Interviewer: The target is ethanolamine-phosphate cytidylyltransferase from Burkholderia cepacia complex: MRLVGYLSDTFDLFHVGHLNILRYAKEHCDYLVVGVATDELIHKTSGMHPVIPFNERLEIVRSVRSVDSAIADATGDWIDAWGVLQFDCLFDRAANVVSSAEKLGAGIAIPDVEVVHLKPLPTTSSASLRDTLESINRLARDVCFDVDPASLAIRRALQ

The starting design is a 92-residue minibinder: GLSPSEKALEQLADSLLKAAKEAKEKGLSDEETKEAFRKIFKEYAIKIIIEMPDEDAQEKYTKLALKFFRGELDPDEKSLRKYIDEEFGLRR

Co-folded model of the target and the binder:
């Protein structure tokens, strides 16, 4: 491997916007490592539960042609990820790099990493899909029938 | 025998110790020595963190790498050997 890139996201409700980000990242590195946020990290940072459990999100991301490796992201901190992985490129979704640098404070050297800022994707979003799933879940609660395991997973994720 | 992940940790340790010894012999600056270590860690990050499903090895690697890059472990042979002996449980 000559040039290792790193990108981390929740990848909840995986859609073409996620795919386009991964394809773009792979065009700018030789080996793309992708972090997938754990359920615990998502809950800690957002107060929400993901619709799709971590193991399934990880498996989906690992199956994408552009992704050379996918690993758990339990911290959400690219500085710690860099200390472990020593990647050359960070593919940043809006302001994550600035946030981490501010946490490190003055006097701490920024790792020697090329930062590539990703453009917003105007297509399908996880937020829009989550709103749709919440509407479906409300309708399911109002109908008298048994709830299967998949429906229970969706309901858990919306609470 | 050592497991594949224990072998990878041993190879990492040997590579870092060799690099520390060579850096001293060549009179490399502190920054040049740190860069040599970064290249070694980069190689082993893929092997240990990504390719090996061994939580114990991954934890040992992670603690070492973070201590080094946070400046909490000096890149000299004595400091490295002490850390490795104490934390890896490998014979040197």
């Amino acid at each position: 491997m000559r040039l290792v890139g790193y990108l981390s996201d929740t990848f909840d409700l995986f859609h073409v916007g996620h795919l386009n980000i991964l394809r773009y990242a792979k065009e700018h590195c030789d080996y793309l490592v992708v972090g997938v946020a754990t359920d615990e990290l998502i809950h800690k940072t957002s107060g929400m539960h993901p619709v799709i459990p971590f193991n399934e999100r990880l498996e989906i991301v690992r199956s994408v042609r552009s992704v050379d490796s996918a690993i758990a992201d339990a911290t959400g901190d690219w500085i710690d990820a860099w200390g472990v992985l020593q990647f050359d490129c960070l593919f940043d979704r809006a302001a994550n790099v600035v946030s981490s640098a501010e946490k490190l404070g003055a006097g701490i050297a920024i790792p020697d990493v090329e930062v590539v800022h990703l453009k917003p994707l105007p297509t399908t979003s996880s937020a829009s899909l989550r709103d749709t799933l919440e509407s479906i879940n409300r309708l399911a609660r109002d109908v008298c029938f048994d709830v299967d395991p998949a429906s229970l997973a969706i309901r858990r994720a919306l609470q | 025998g050592l497991s594949p992940s224990e072998k990878a940790l041993e190879q990492l340790a040997d590579s870092l110790l060799k690099a520390a010894k060579e850096a001293k012999e060549k009179g490399l600056s502190d920054e040049e020595t740190k860069e040599a270590f970064r290249k070694i860690f980069k190689e082993y990050a893929i092997k240990i963190i990504i390719e090996m499903p061994d939580e114990d090895a991954q934890e040992k690697y992670t603690k070492l790498a973070l201590k080094f890059f946070r400046g909490e472990l000096d890149p000299d042979e004595k400091s490295l050997r002490k850390y490795i002996d104490e934390e890896f449980g490998l014979r040197r």

How does it sit?

Designer: Its second and third helices lie against the target's helical stretch from D80 to L85 and nearby strands. Binder A45, I49 and I50 cover target L85, while Y61, T62 and L66 surround target V84. Binder K42 and R70 form salt bridges with target D88 and D80. Every structure and effect here comes from comparing computed models, not from measurement.

Interviewer: How does the replacement R38N, in helix 2, affect affinity?

Designer: Predicted affinity increases, making this the incumbent. Both side chains only graze target Q86, but the binder shifts, gaining a backbone hydrogen bond from I49 to target S69 and a salt bridge from E55 to target R62. The benefit may come from that repositioning.

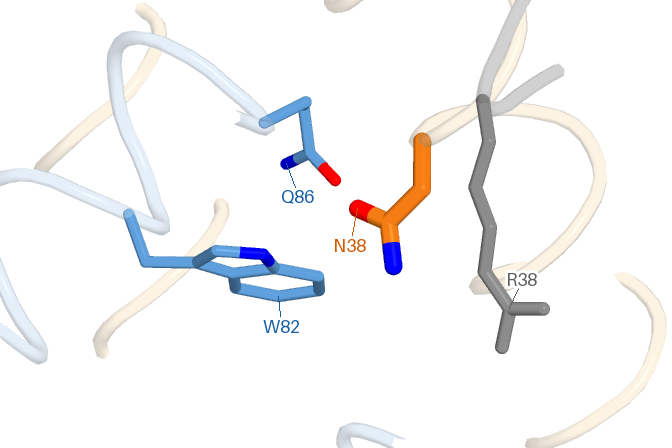
R38N near target W82 and Q86, with the old side chain gray, the new one orange and target residues blue. Each close-up shows one of several predicted models, with close polar atoms joined by dashes; some don't hold up in repeat predictions, and the text doesn't count them.

Interviewer: Can I50F, also in helix 2, out-bind the incumbent?

Designer: No, it is predicted to fall far short. Isoleucine rests against target V4, Y31 and V33, whereas the phenylalanine variant finds no reliable placement. The ring may not fit this particular arrangement.

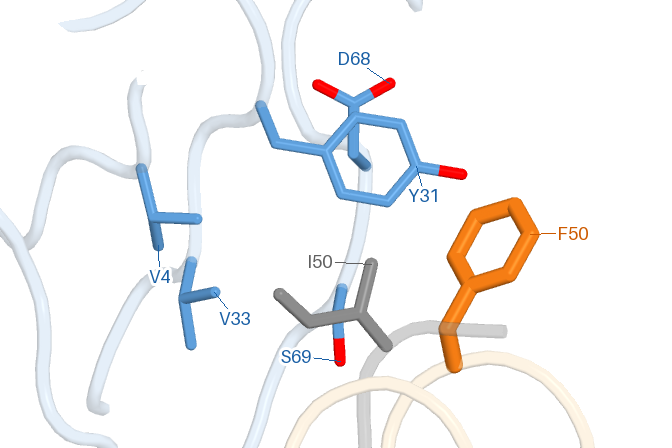
I50F with target V4, Y31, V33 and S69.

Interviewer: Is E31K, in the same helix, an improvement?

Designer: No, it's a predicted step backward. Neither residue keeps hold of the target, so contacts don't explain it.

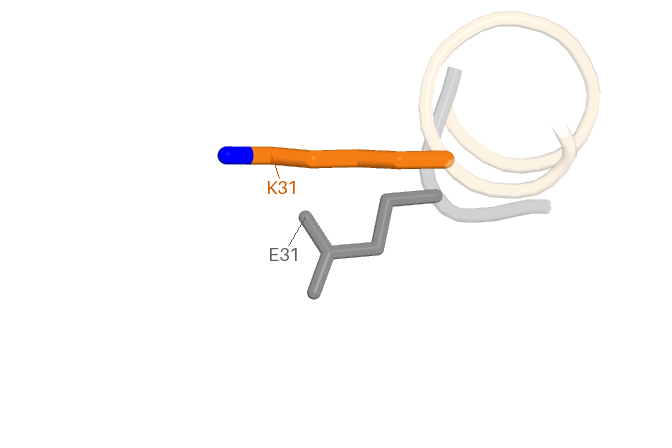
E31K, with no target residue close enough to draw.

Interviewer: What do I46L and F69N do together?

Designer: Modelled affinity rises, and both are kept. In helix 2, position 46 moves from target V4 to Y31. In helix 3, asparagine gives up the ring's contact with target W82 but hydrogen-bonds to the backbone of I79. Binder F41 and K42 also gain contacts with target Q86. Neither replacement can be credited alone.

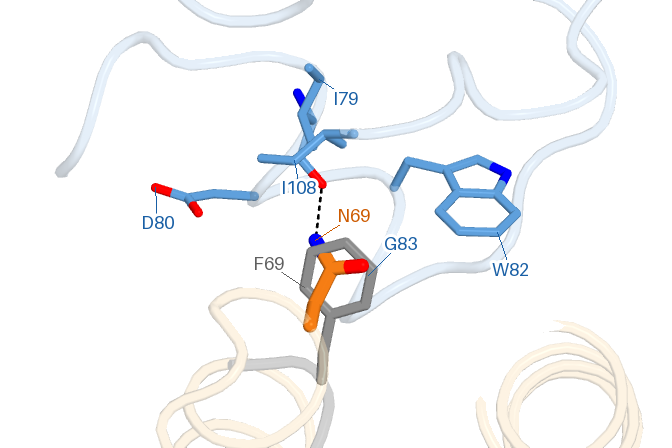
F69N with target I79, W82 and G83.

Interviewer: Can S5A, in helix 1, beat the new incumbent?

Designer: No, the prediction is a tie, so serine stays. Neither side chain engages the target.

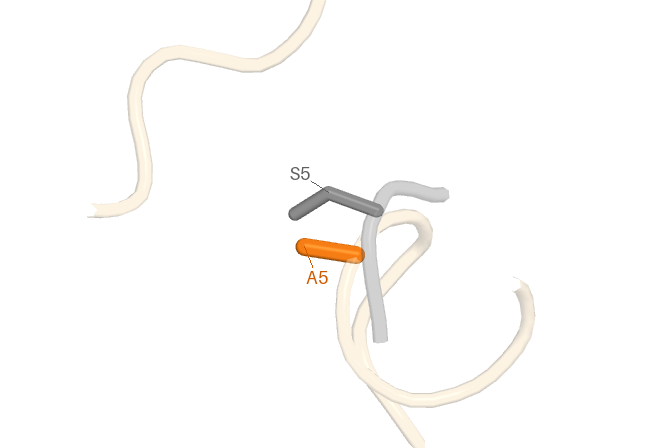
S5A, with no target residue within drawing range.

Interviewer: Do A45E, I49M and T62W improve the design?

Designer: No, they're a large predicted setback. Binder A45 and I49 originally meet target L85 and V84, with T62 just reaching V84. The variant docks differently: E45 pairs with target R62, M49 brushes I71, and W62 covers V33, S69, V84 and L85. Added charge and bulk may displace the binder from a better seat.

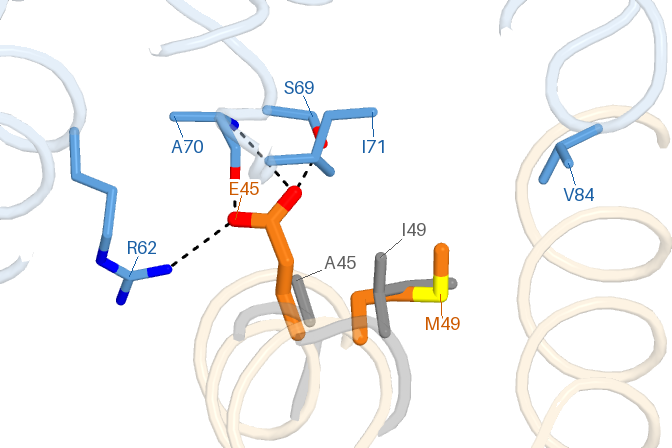
A45E and I49M with target R62, S69, I71 and V84, the old binder superimposed on the new pose.

Interviewer: What is the effect of E51A with L66F?

Designer: Predicted affinity drops sharply, and no dependable binding arrangement emerges. Binder E51 only skims target R2, whereas L66 nestles against D80 and V84. Crowding by the ring is plausible, though this round doesn't isolate it.

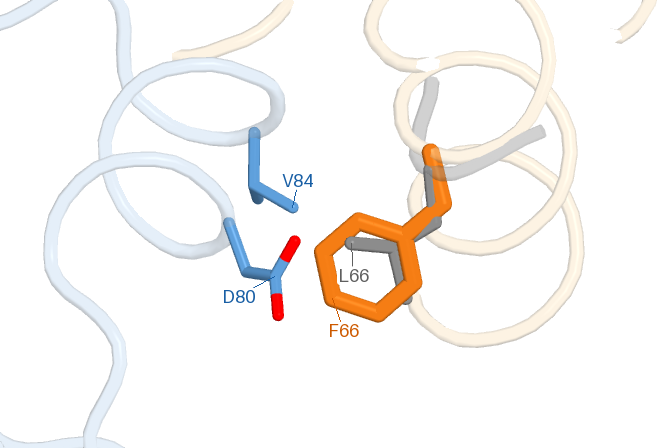
L66F with target D80 and V84.

Interviewer: Can K34R, E35K and I50F together out-bind the incumbent?

Designer: Yes, in the prediction they can, and all three carry forward. Positions 34 and 35, in helix 2, stay out of contact. Isoleucine 50 by now touches only target S69, while phenylalanine also reaches hydrophobic V33, I71 and L85. Binder N69 switches its hydrogen bond to the backbone of target G83. The ring that failed earlier now appears to fit, perhaps because the surrounding binder has changed.

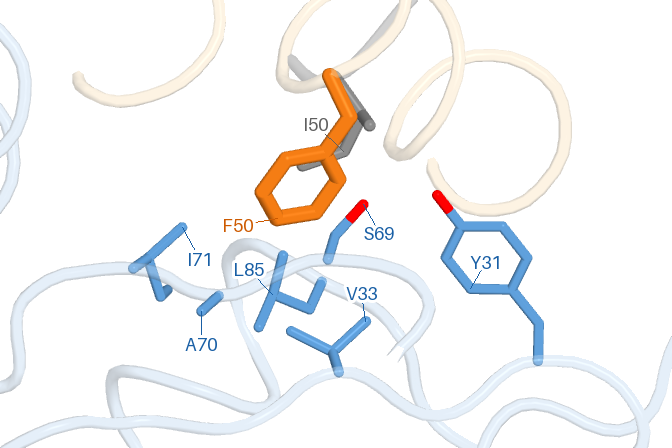
I50F with target V33, S69, I71 and L85, the old binder superimposed on the new pose.

Interviewer: Are K24E, Q58A and D76N an improvement?

Designer: No, they're predicted to be on par and aren't kept. These sites, in helix 1, helix 3 and a loop, make no lasting target contact before or after.

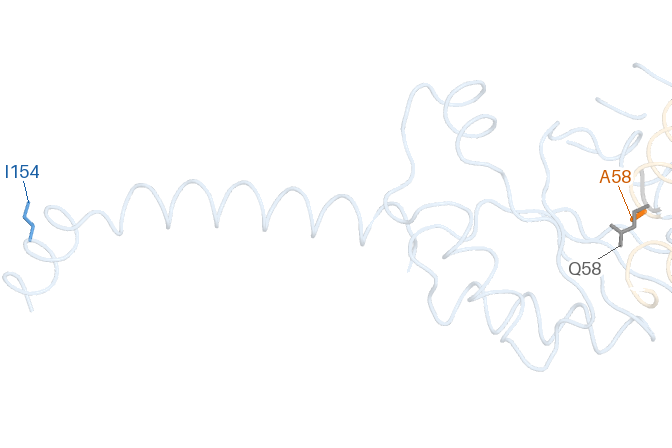
Q58A with target I154.

Interviewer: How do E55K and N69M affect affinity?

Designer: Computed affinity decreases. Position 55 is out of contact either way. Methionine touches target I79, W82, G83 and L104 but cannot make asparagine's side-chain hydrogen bond, and binder N38 loses its bond to target Q86. Polar anchoring may matter more here than extra coverage, though E55K could contribute.

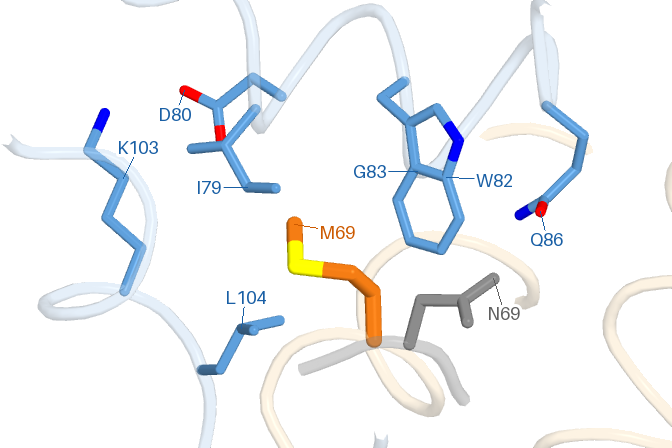
N69M with target I79, W82, G83 and L104.

Interviewer: Can E31K out-bind the present incumbent?

Designer: No, this time the models give a tie, and glutamate stays. The position still has no stable partner on the target.

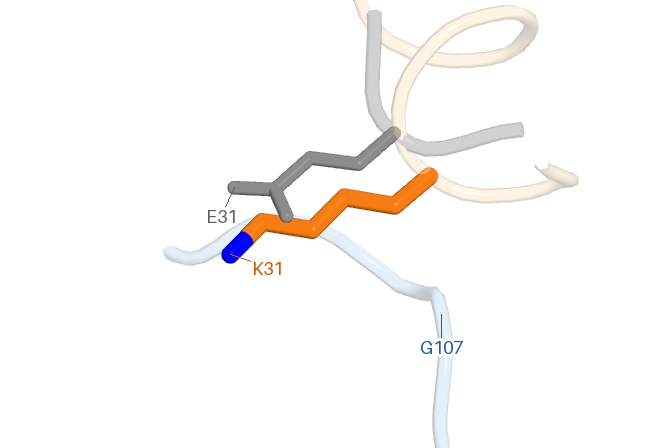
E31K with target G107.

Interviewer: Is the combination of K42R, A45G and R70H an improvement?

Designer: No, it's predicted to be much worse. Arginine 42 keeps the bridge to target D88 and adds backbone hydrogen bonds. However, glycine loses alanine's contact with target L85, and histidine offers D80 a hydrogen bond in place of a salt bridge. Either loss could matter, as could glycine's tendency to loosen helices.

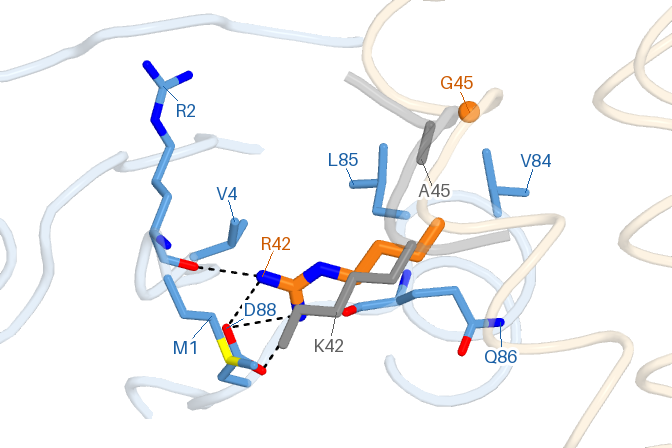
K42R and A45G with target R2, V84, L85, Q86 and D88.

Interviewer: What does I49T do?

Designer: It has no discernible effect on predicted affinity, so isoleucine remains. Isoleucine lightly touches target V84 and L85, and threonine just reaches I71 and L85, suggesting this position now contributes little.

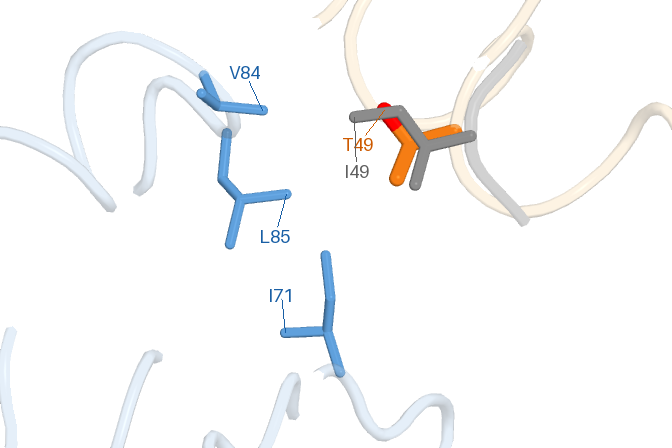
I49T with target I71, V84 and L85.

Interviewer: Can R70S, in helix 3, beat the incumbent?

Designer: No, it falls far short in the prediction. Short, neutral serine loses the salt bridge to target D80 and only brushes the region from K103 to I108. Binder L66 also slips off D80, and Y61 loses its packing against V84. As a lone replacement, it suggests arginine anchors this helix.

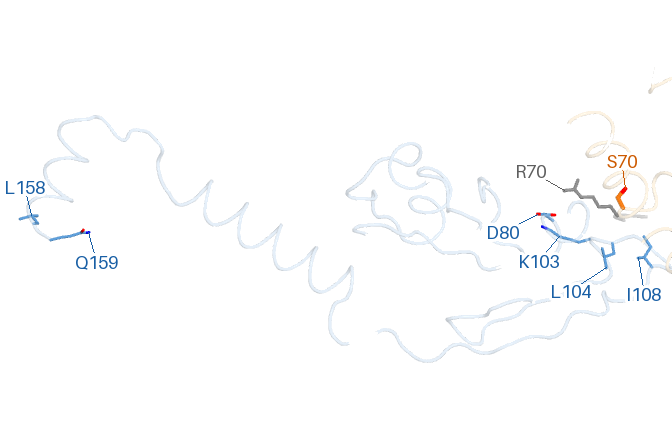
R70S with target D80, K103, L104 and I108.

Interviewer: Is L2K an improvement?

Designer: No, it's modelled as on par and is dropped. Neither residue in this terminal loop holds on to the target.

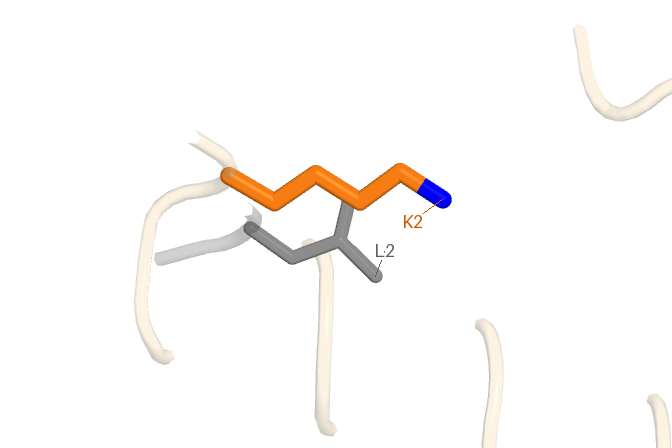
L2K, with no target residue near enough to show.

Interviewer: How do F50I and T62V affect affinity?

Designer: Predicted affinity decreases greatly. Valine 62 meets target V84 as threonine does, but isoleucine 50 touches only Y31 and S69, giving up V33, I71 and L85. Binder N38 and N69 also lose their hydrogen bonds to target Q86 and G83. Losing the ring seems the likelier cause, though it isn't isolated.

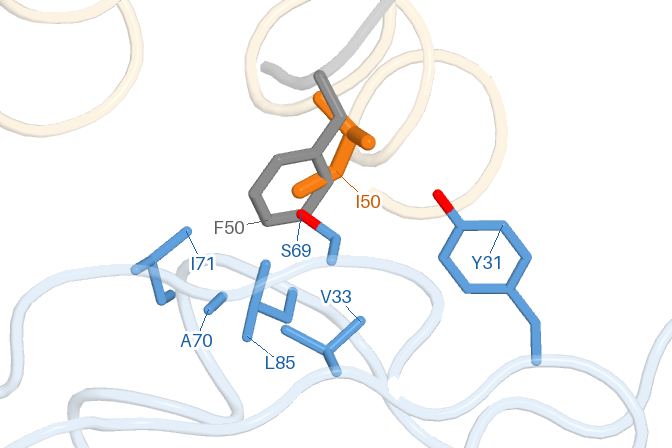
F50I with target Y31, V33, S69, I71 and L85.

Interviewer: Which design comes out best?

Designer: The round eight incumbent, carrying K34R, E35K, R38N, I46L, I50F and F69N. It is predicted to bind far better than the start, with a confidently modelled interface: GLSPSEKALEQLADSLLKAAKEAKEKGLSDEETRKAFNKIFKEYALKIIFEMPDEDAQEKYTKLALKFNRGELDPDEKSLRKYIDEEFGLRR

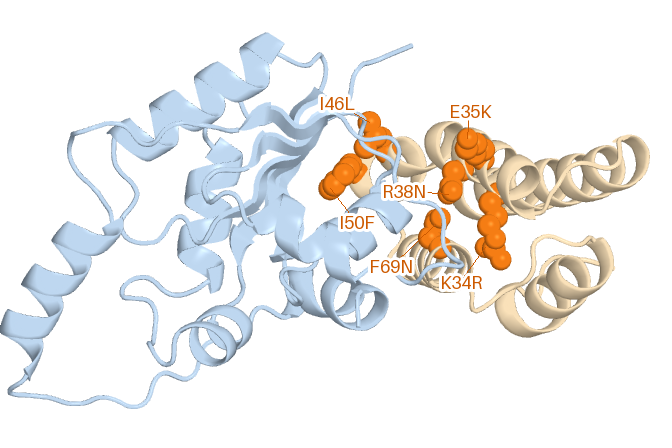
The final complex, with the target pale blue, the binder pale orange and side chains differing from the start as orange spheres.

Interviewer: What does this target want from a binder?

Designer: The predictions favor a hydrophobic center with polar anchors around it. Binder F50 covers target V33, I71 and L85, although the ring suits only the later design. Small A45 meets target L85, L46 meets Y31, and Y61, T62 and L66 surround V84, with Y61 hydrogen-bonding to its backbone.

At the edges, they favor positive side chains at binder 70 and 42, facing target D80 and D88, and asparagines at 38 and 69, hydrogen-bonding to target Q86 and the G83 backbone.

The clearest thing to avoid is losing R70. Glutamate or glycine at 45, large rings at 62 or 66, and methionine at 69 also look unfavorable, though each appears only in combination. Replacements away from the interface mostly bring no predicted gain.